Student: The target is a DUF4404 domain-containing protein from Cyanophyceae: MAESKLRQLLRDLDVELQKTPGLDEKQRQHIATIRQEVEAVLAELGSRTESKQSQGHRDRIGEALGLFETSHPNLTLILEQVIDTLAGMGL

The starting nanobody, numbered sequentially, is: EVQLVESGGGVVQPGGSLRLSCAASGSISDIIFMAWYRQAPGKQRELVALIYKDGSTESADSVKGRFTISRVNAKDTVYLQMNSLRPEDTALYYCYMKEYSGNGFGRYWGQGTLVTVSS

Predicted structure:
């Protein structure tokens, strides 16, 4: 359930990015970091390994929210759902 | 419930300085970031500067090098130091906090403090 939700959210993020022209390079870099963080969580779930590194993923994704808050509400909503899903997993 | 109270706004000449403060109170959970936004007459509200939980900051290009956001006392108060003020900085300045409680996001706005830059 949580793994499939995270995968769906990554797909939603990709779709929304295609509809969002005008992101600057800093914003693009933060999105790339978010993808890497979610992919790392998915890899950890596949190995059934829980580690201290997984506890920082939510905070690192949260650091992107400020760049999109108010200016990109659809991207913000997707990122919020990622954070909420990670919180539900204990991450 | 969180309340945000801004202070420090006023009238200042071009080239002058002001320091805005925002005090947070109430039941604060896990702060994601606190920020200053501004809204000039007839314009959309825009981000000025933000500070994340870990202390890292971001600023709008229009204020880089002139405005600095900072935090003291472990997340209860944020400041906006505004130097080299210009007439285009005239706006109502709002404090904002985004937090996460494990059950959802909290979004809190102050009522705003007016900054007027004119000769």
């Amino acid at each position: 359930m949580a793994e499939s939700k995270l995968r769906q959210l990554l797909r939603d993020l990709d779709v929304e990015l295609q509809k969002t022209p005008g992101l600057d390079e800093k914003q693009r870099q933060h999105i790339a970091t978010i993808r890497q963080e979610v992919e790392a969580v998915l890899a950890e779930l596949g190995s059934r390994t829980e580690s201290k590194q997984s506890q920082g993923h939510r905070d690192r994704i949260g650091e992107a929210l400020g760049l999109f808050e108010t200016s990109h509400p659809n991207l913000t909503l997707i990122l919020e759902q990622v954070i909420d899903t990670l919180a539900g997993m204990g991450l | 419930e969180v309340q945000l109270v801004e202070s420090g706004g006023g009238v200042v000449q071009p080239g002058g300085s002001l320091r805005l403060s925002c005090a947070a109170s109430g039941s604060i959970s896990d702060i994601i970031f606190m920020a200053w936004y501004r809204q000039a007459p007839g314009k959309q509200r825009e981000l000025v500067a933000l500070i994340y939980k870990d202390g890292s900051t971001e600023s709008a290009d229009s204020v880089k090098g002139r405005f600095t956001i900072s935090r003291v006392n472990a997340k209860d108060t944020v400041y906006l130091q505004m130097n080299s003020l210009r007439p285009e900085d005239t706006a109502l300045y709002y404090c904002y906090m985004k937090e996460y409680s494990g059950n959802g996001f909290g979004r809190y706005w102050g009522q705003g403090t007016l900054v007027t830059v004119s000769s």

Tutor: All structures and binding effects here are computational inferences, not observations.

Student: Does Y100M improve predicted recognition of the target?

Tutor: No, predicted recognition worsens sharply. Y100, in CDR3, hydrogen-bonds to the target's D84 and rests against D84 and A87. Methionine has neither ring nor hydroxyl, and the variant cannot be placed reliably.

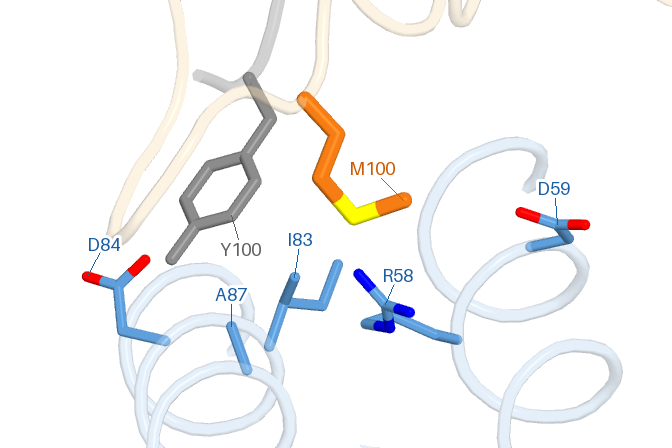
Y100M near target D84 and A87, with the old side chain gray, the new orange and target residues blue. Here and below, any dashes link polar atoms that lie close in one sampled model; the description keeps to bonds found in a majority of the models.

Student: True or false: F33V changes modelled binding very little.

Tutor: False; it deteriorates greatly. This CDR1 ring covers the target's L65, G66 and E69. Valine is probably too short to span that patch, and no dependable binding mode emerges.

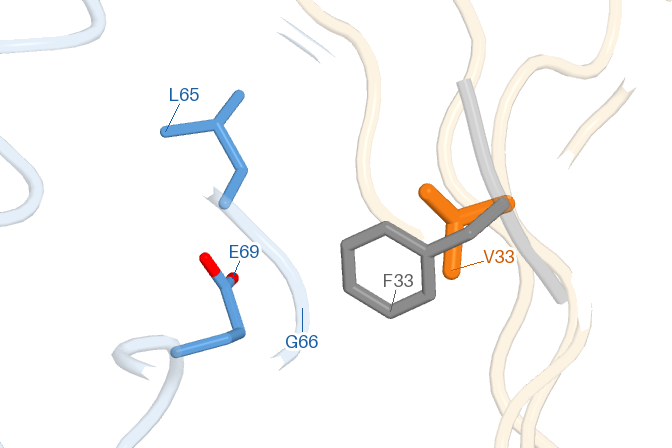
F33V overlaid on the earlier pose, beside target L65, G66 and E69.

Student: Is F105L predicted to be neutral?

Tutor: No, it's detrimental. F105, in CDR3, lies against the target's E80 and I83. With leucine the pose becomes uncertain, suggesting that hydrophobicity alone cannot replace a broad ring.

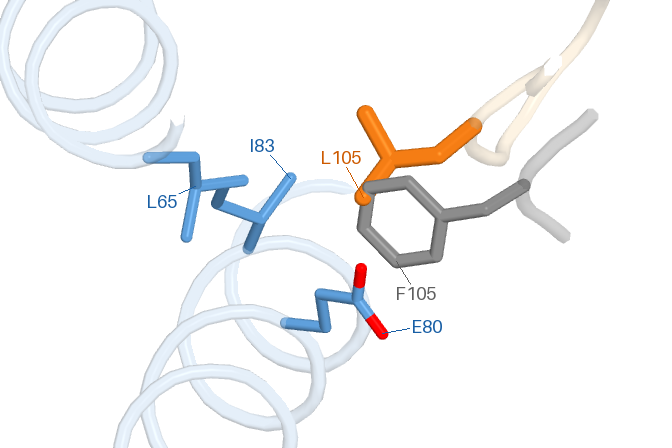
F105L near target L65, E80 and I83.

Student: Suppose Y52E and E58D were introduced together in CDR2. What would happen?

Tutor: Binding would probably weaken a great deal. Y52 nestles against the target's E63 and G66 and hydrogen-bonds to E63's backbone, while E58 forms a salt bridge with target K26. The variant has no convincing pose. An acid near E63 or a shorter reach toward K26 could each be responsible.

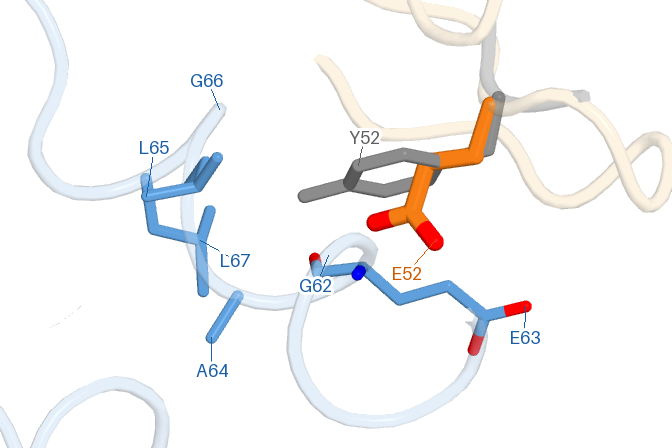
Y52E overlaid on the earlier pose, beside target E63 and G66.

Student: Is it true that Y96F with N103R, both in CDR3, would leave binding unaffected?

Tutor: No, predicted binding rises, and this variant becomes the current lead. F96 still touches the target's E69 but lacks tyrosine's hydrogen bond to it, and neither residue at binder position 103 makes a lasting contact. The contacts don't explain the gain, and neither mutation can be credited alone.

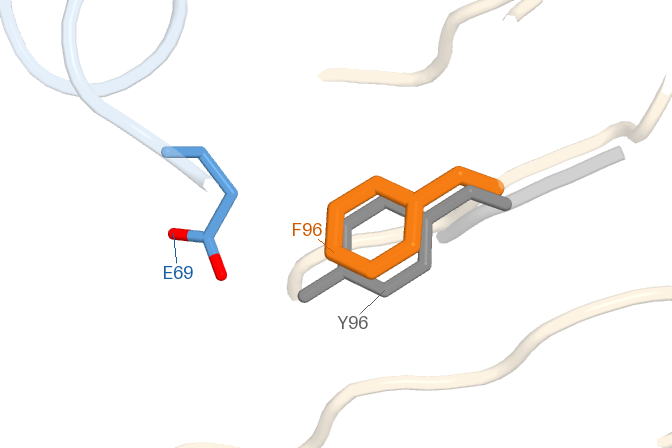
Y96F beside target E69.

Student: Does Y100F improve modelled recognition?

Tutor: No, it becomes much worse, with no reliable pose. Only the hydroxyl is removed, so its hydrogen bond to the target's D84 appears important. Methionine lacks that group too.

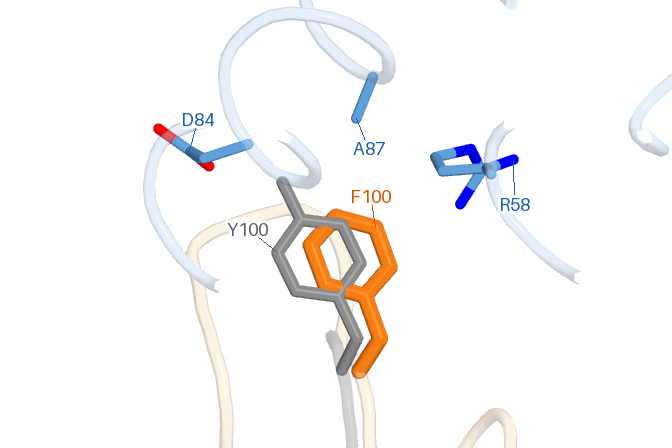
Y100F overlaid on the earlier pose, near target D84 and A87.

Student: True or false: S56D makes little difference to predicted binding.

Tutor: False; it deteriorates severely, and the pose is left in doubt. S56, in CDR2, only grazes the target's E63, but aspartate would bring a negative charge there, plausibly causing repulsion.

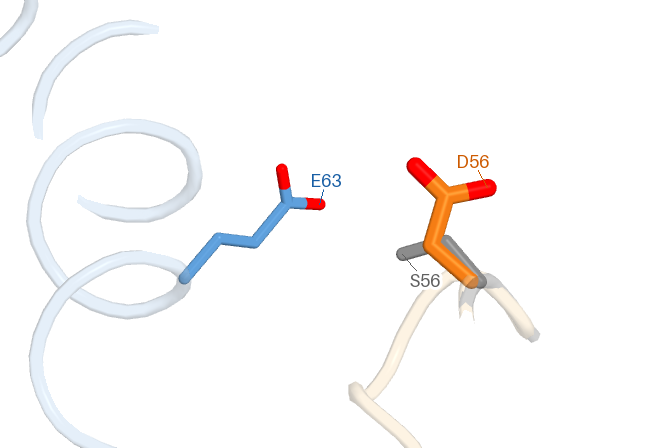
S56D overlaid on the earlier pose, near target E63.

Student: Is D30E a neutral change in the predictions?

Tutor: No, it's beneficial, and joins the current lead. D30, in CDR1, sits near the like-charged D59 of the target. Glutamate does too, but its extra length allows a salt bridge to target R58. That apparently outweighs the lost contact between binder I32 and target L65.

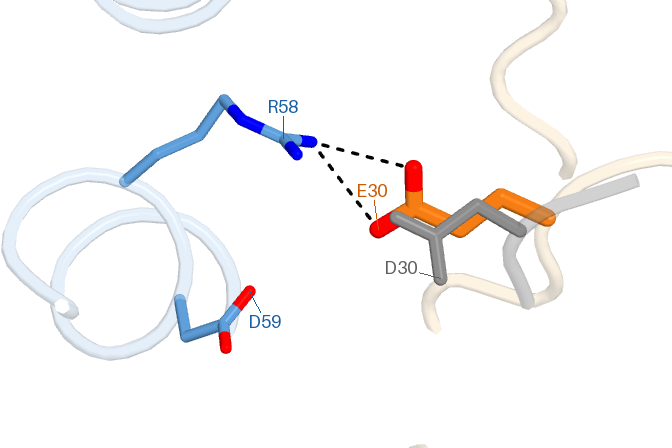
D30E near target R58 and D59.

Student: What would D54S do to binding?

Tutor: It would likely improve it, so the current lead takes this mutation too. Serine replaces a CDR2 acid close to the target's E63, trading probable repulsion for a hydrogen bond. Binder Y52 also gains a hydrogen bond to the backbone of target G66.

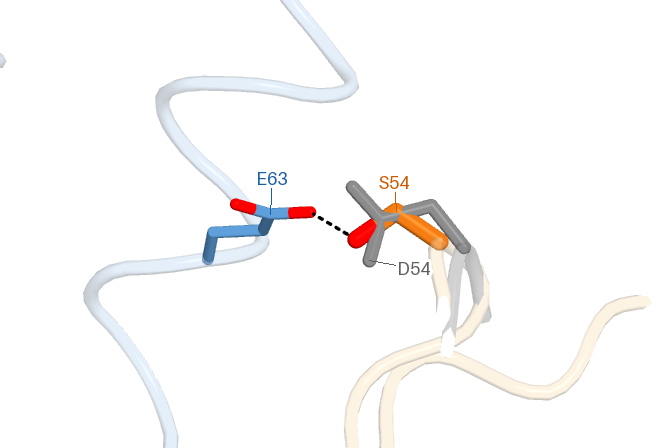
D54S beside target E63.

Student: Would R103Y leave predicted binding unaffected?

Tutor: Yes, essentially. Arginine and tyrosine both merely brush the target's D84, so positive charge seems dispensable here. The current lead keeps R103.

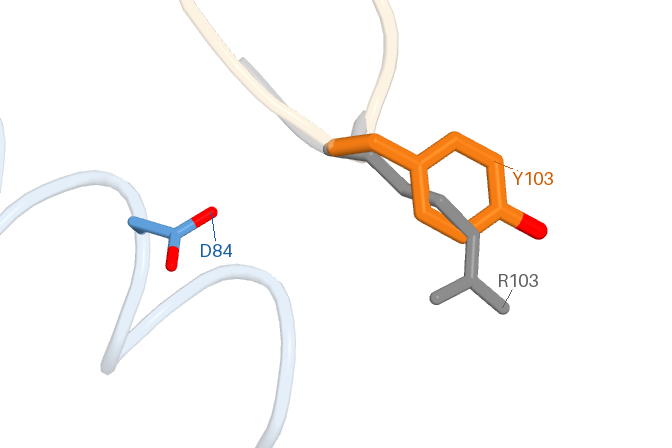
R103Y near target D84.

Student: Does L50R confer better predicted recognition?

Tutor: No, it's far worse. L50, in CDR2, touches the target's G66. Arginine keeps that contact and adds a backbone hydrogen bond there, but binder Y52 loses its own bond to G66, and binder E58 loses target K26 and L67. The longer, charged side chain seems to unsettle its neighbours.

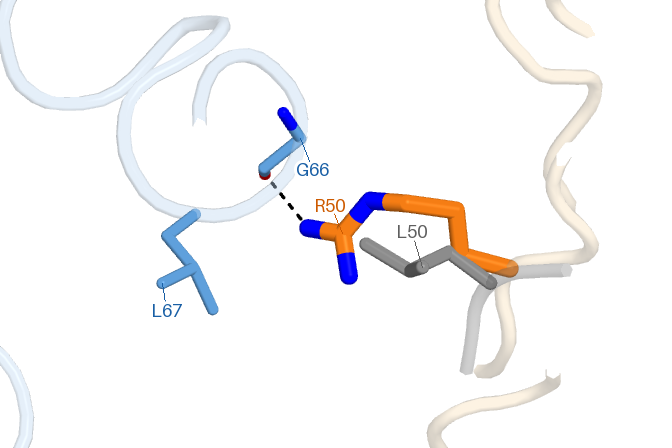
L50R beside target G66 and L67.

Student: True or false: R107H barely changes computed binding.

Tutor: False; it deteriorates. In the current lead, this CDR3 arginine forms salt bridges with the target's E69 and E80. Histidine, shorter and mostly uncharged, holds on to neither.

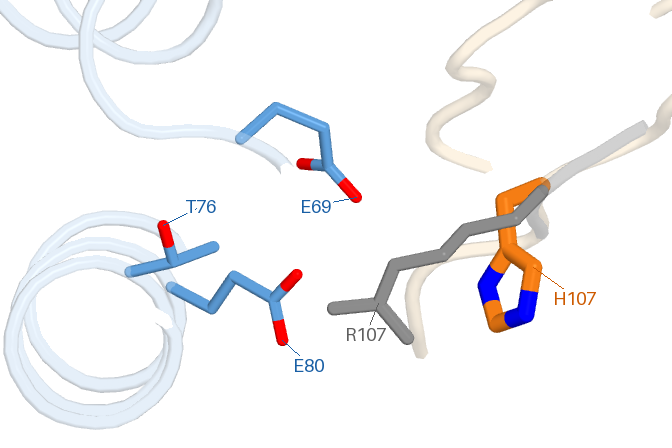
R107H near target E69, T76 and E80.

Student: Is G104R, in CDR3, expected to be neutral?

Tutor: Yes, neutral. Neither glycine nor arginine engages the target consistently. Binder R103 gains a salt bridge to target D84, without evident benefit, so G104 stays.

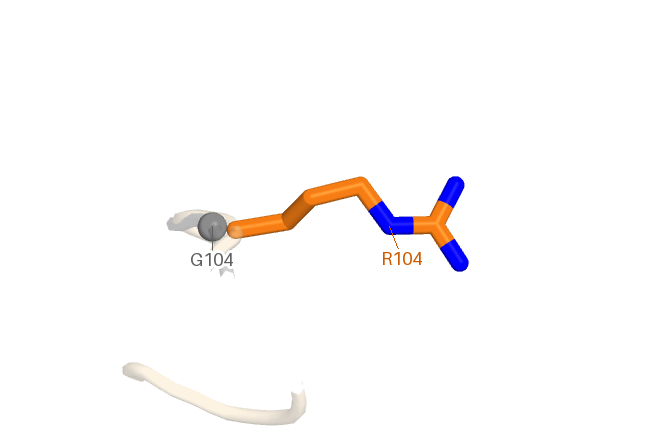
G104R, with no target residue close enough to draw.

Student: Suppose F96L and G104S were combined. What then?

Tutor: Binding would probably weaken drastically; no trustworthy pose remains. F96 rests on the target's E69, whereas G104 has no stable contact and tolerates arginine. Losing the ring is the likelier cause, though this pair cannot establish that.

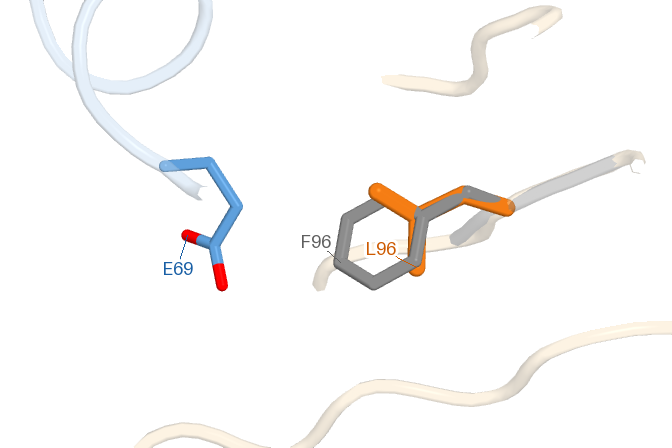
F96L overlaid on the earlier pose, beside target E69.

Student: Is it true that S59R would leave modelled binding unaffected?

Tutor: Yes, essentially. The backbone of S59, in CDR2, hydrogen-bonds to the target's K26, while R59 only skims that lysine. The bond seems to contribute little, and the current lead is unchanged.

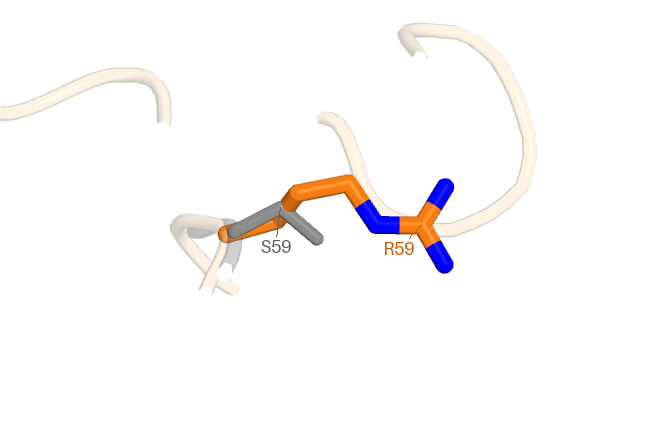
S59R, with no target residue close enough to draw.

Student: Does G104T improve predicted recognition?

Tutor: No; it is about the same, and G104 stays. Like arginine, threonine finds no steady partner, and the salt bridge from binder R103 to target D84 appears again without a clear gain.

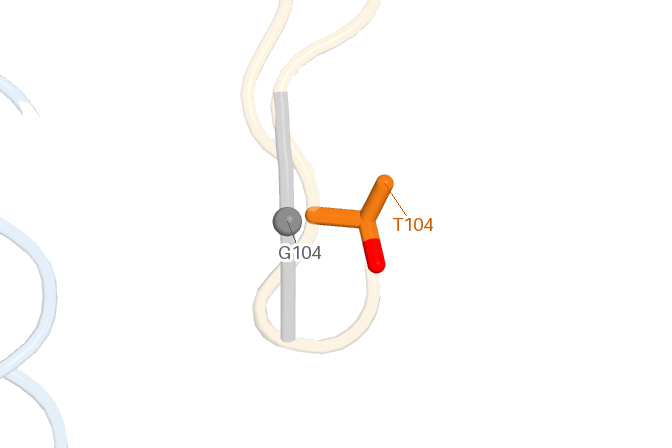
G104T, with no target residue close enough to draw.

Student: True or false: K98R changes predicted binding very little.

Tutor: False; it deteriorates markedly. K98, in CDR3, lies against the target's L65, E69 and E80, forming salt bridges with both acids. Arginine keeps the bridges but loses L65, which binder I32 regains. Binder Y52 also loses its bond to target G66, and framework W109 its contact with target T70. The bulkier tip may shift the fit despite the conserved charge.

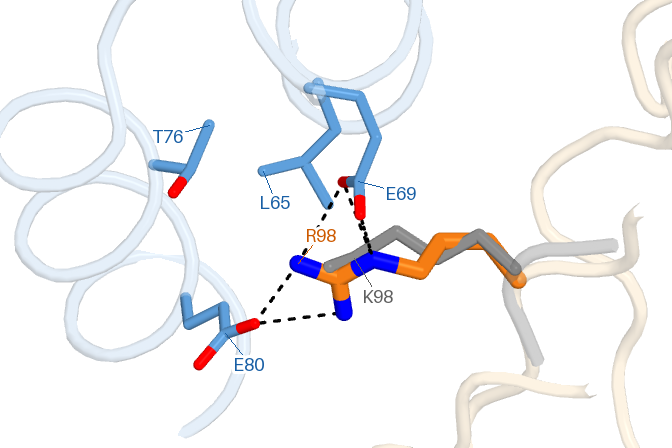
K98R among target L65, E69, T76 and E80.

Student: Which design is best overall?

Tutor: The current lead, carrying D30E, D54S, Y96F and N103R: EVQLVESGGGVVQPGGSLRLSCAASGSISEIIFMAWYRQAPGKQRELVALIYKSGSTESADSVKGRFTISRVNAKDTVYLQMNSLRPEDTALYYCFMKEYSGRGFGRYWGQGTLVTVSS

It is predicted to bind far better than the starting design, with moderate confidence in the interface.

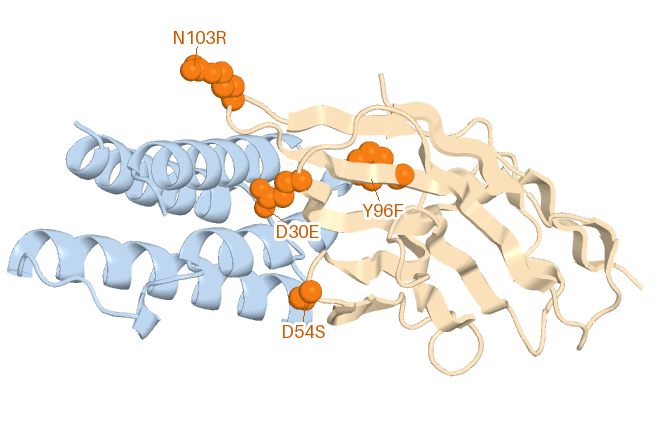
The final complex, target pale blue and binder pale orange, with side chains that differ from the start as orange spheres.

Student: What does this target want from a binder?

Tutor: The predictions favor aromatic rings against its largely acidic helical surface: F33 over target L65, G66 and E69, F105 on E80 and I83, and Y100 with its hydroxyl on D84. Y52 and F96 also look worth keeping, though their rings are only removed in paired mutations.

Charge needs the right shape and reach. The favored binder residues are lysine at 98 and arginine at 107 for target E69 and E80, and glutamate at 30 for target R58. Near target E63, small, neutral serines suit binder positions 54 and 56, while positions 59, 103 and 104 tolerate the single mutations tried.

The predictions argue against acids near target E63, trimming the binder's contacting rings, and arginine at binder positions 50 or 98, where it appears to cost contacts elsewhere.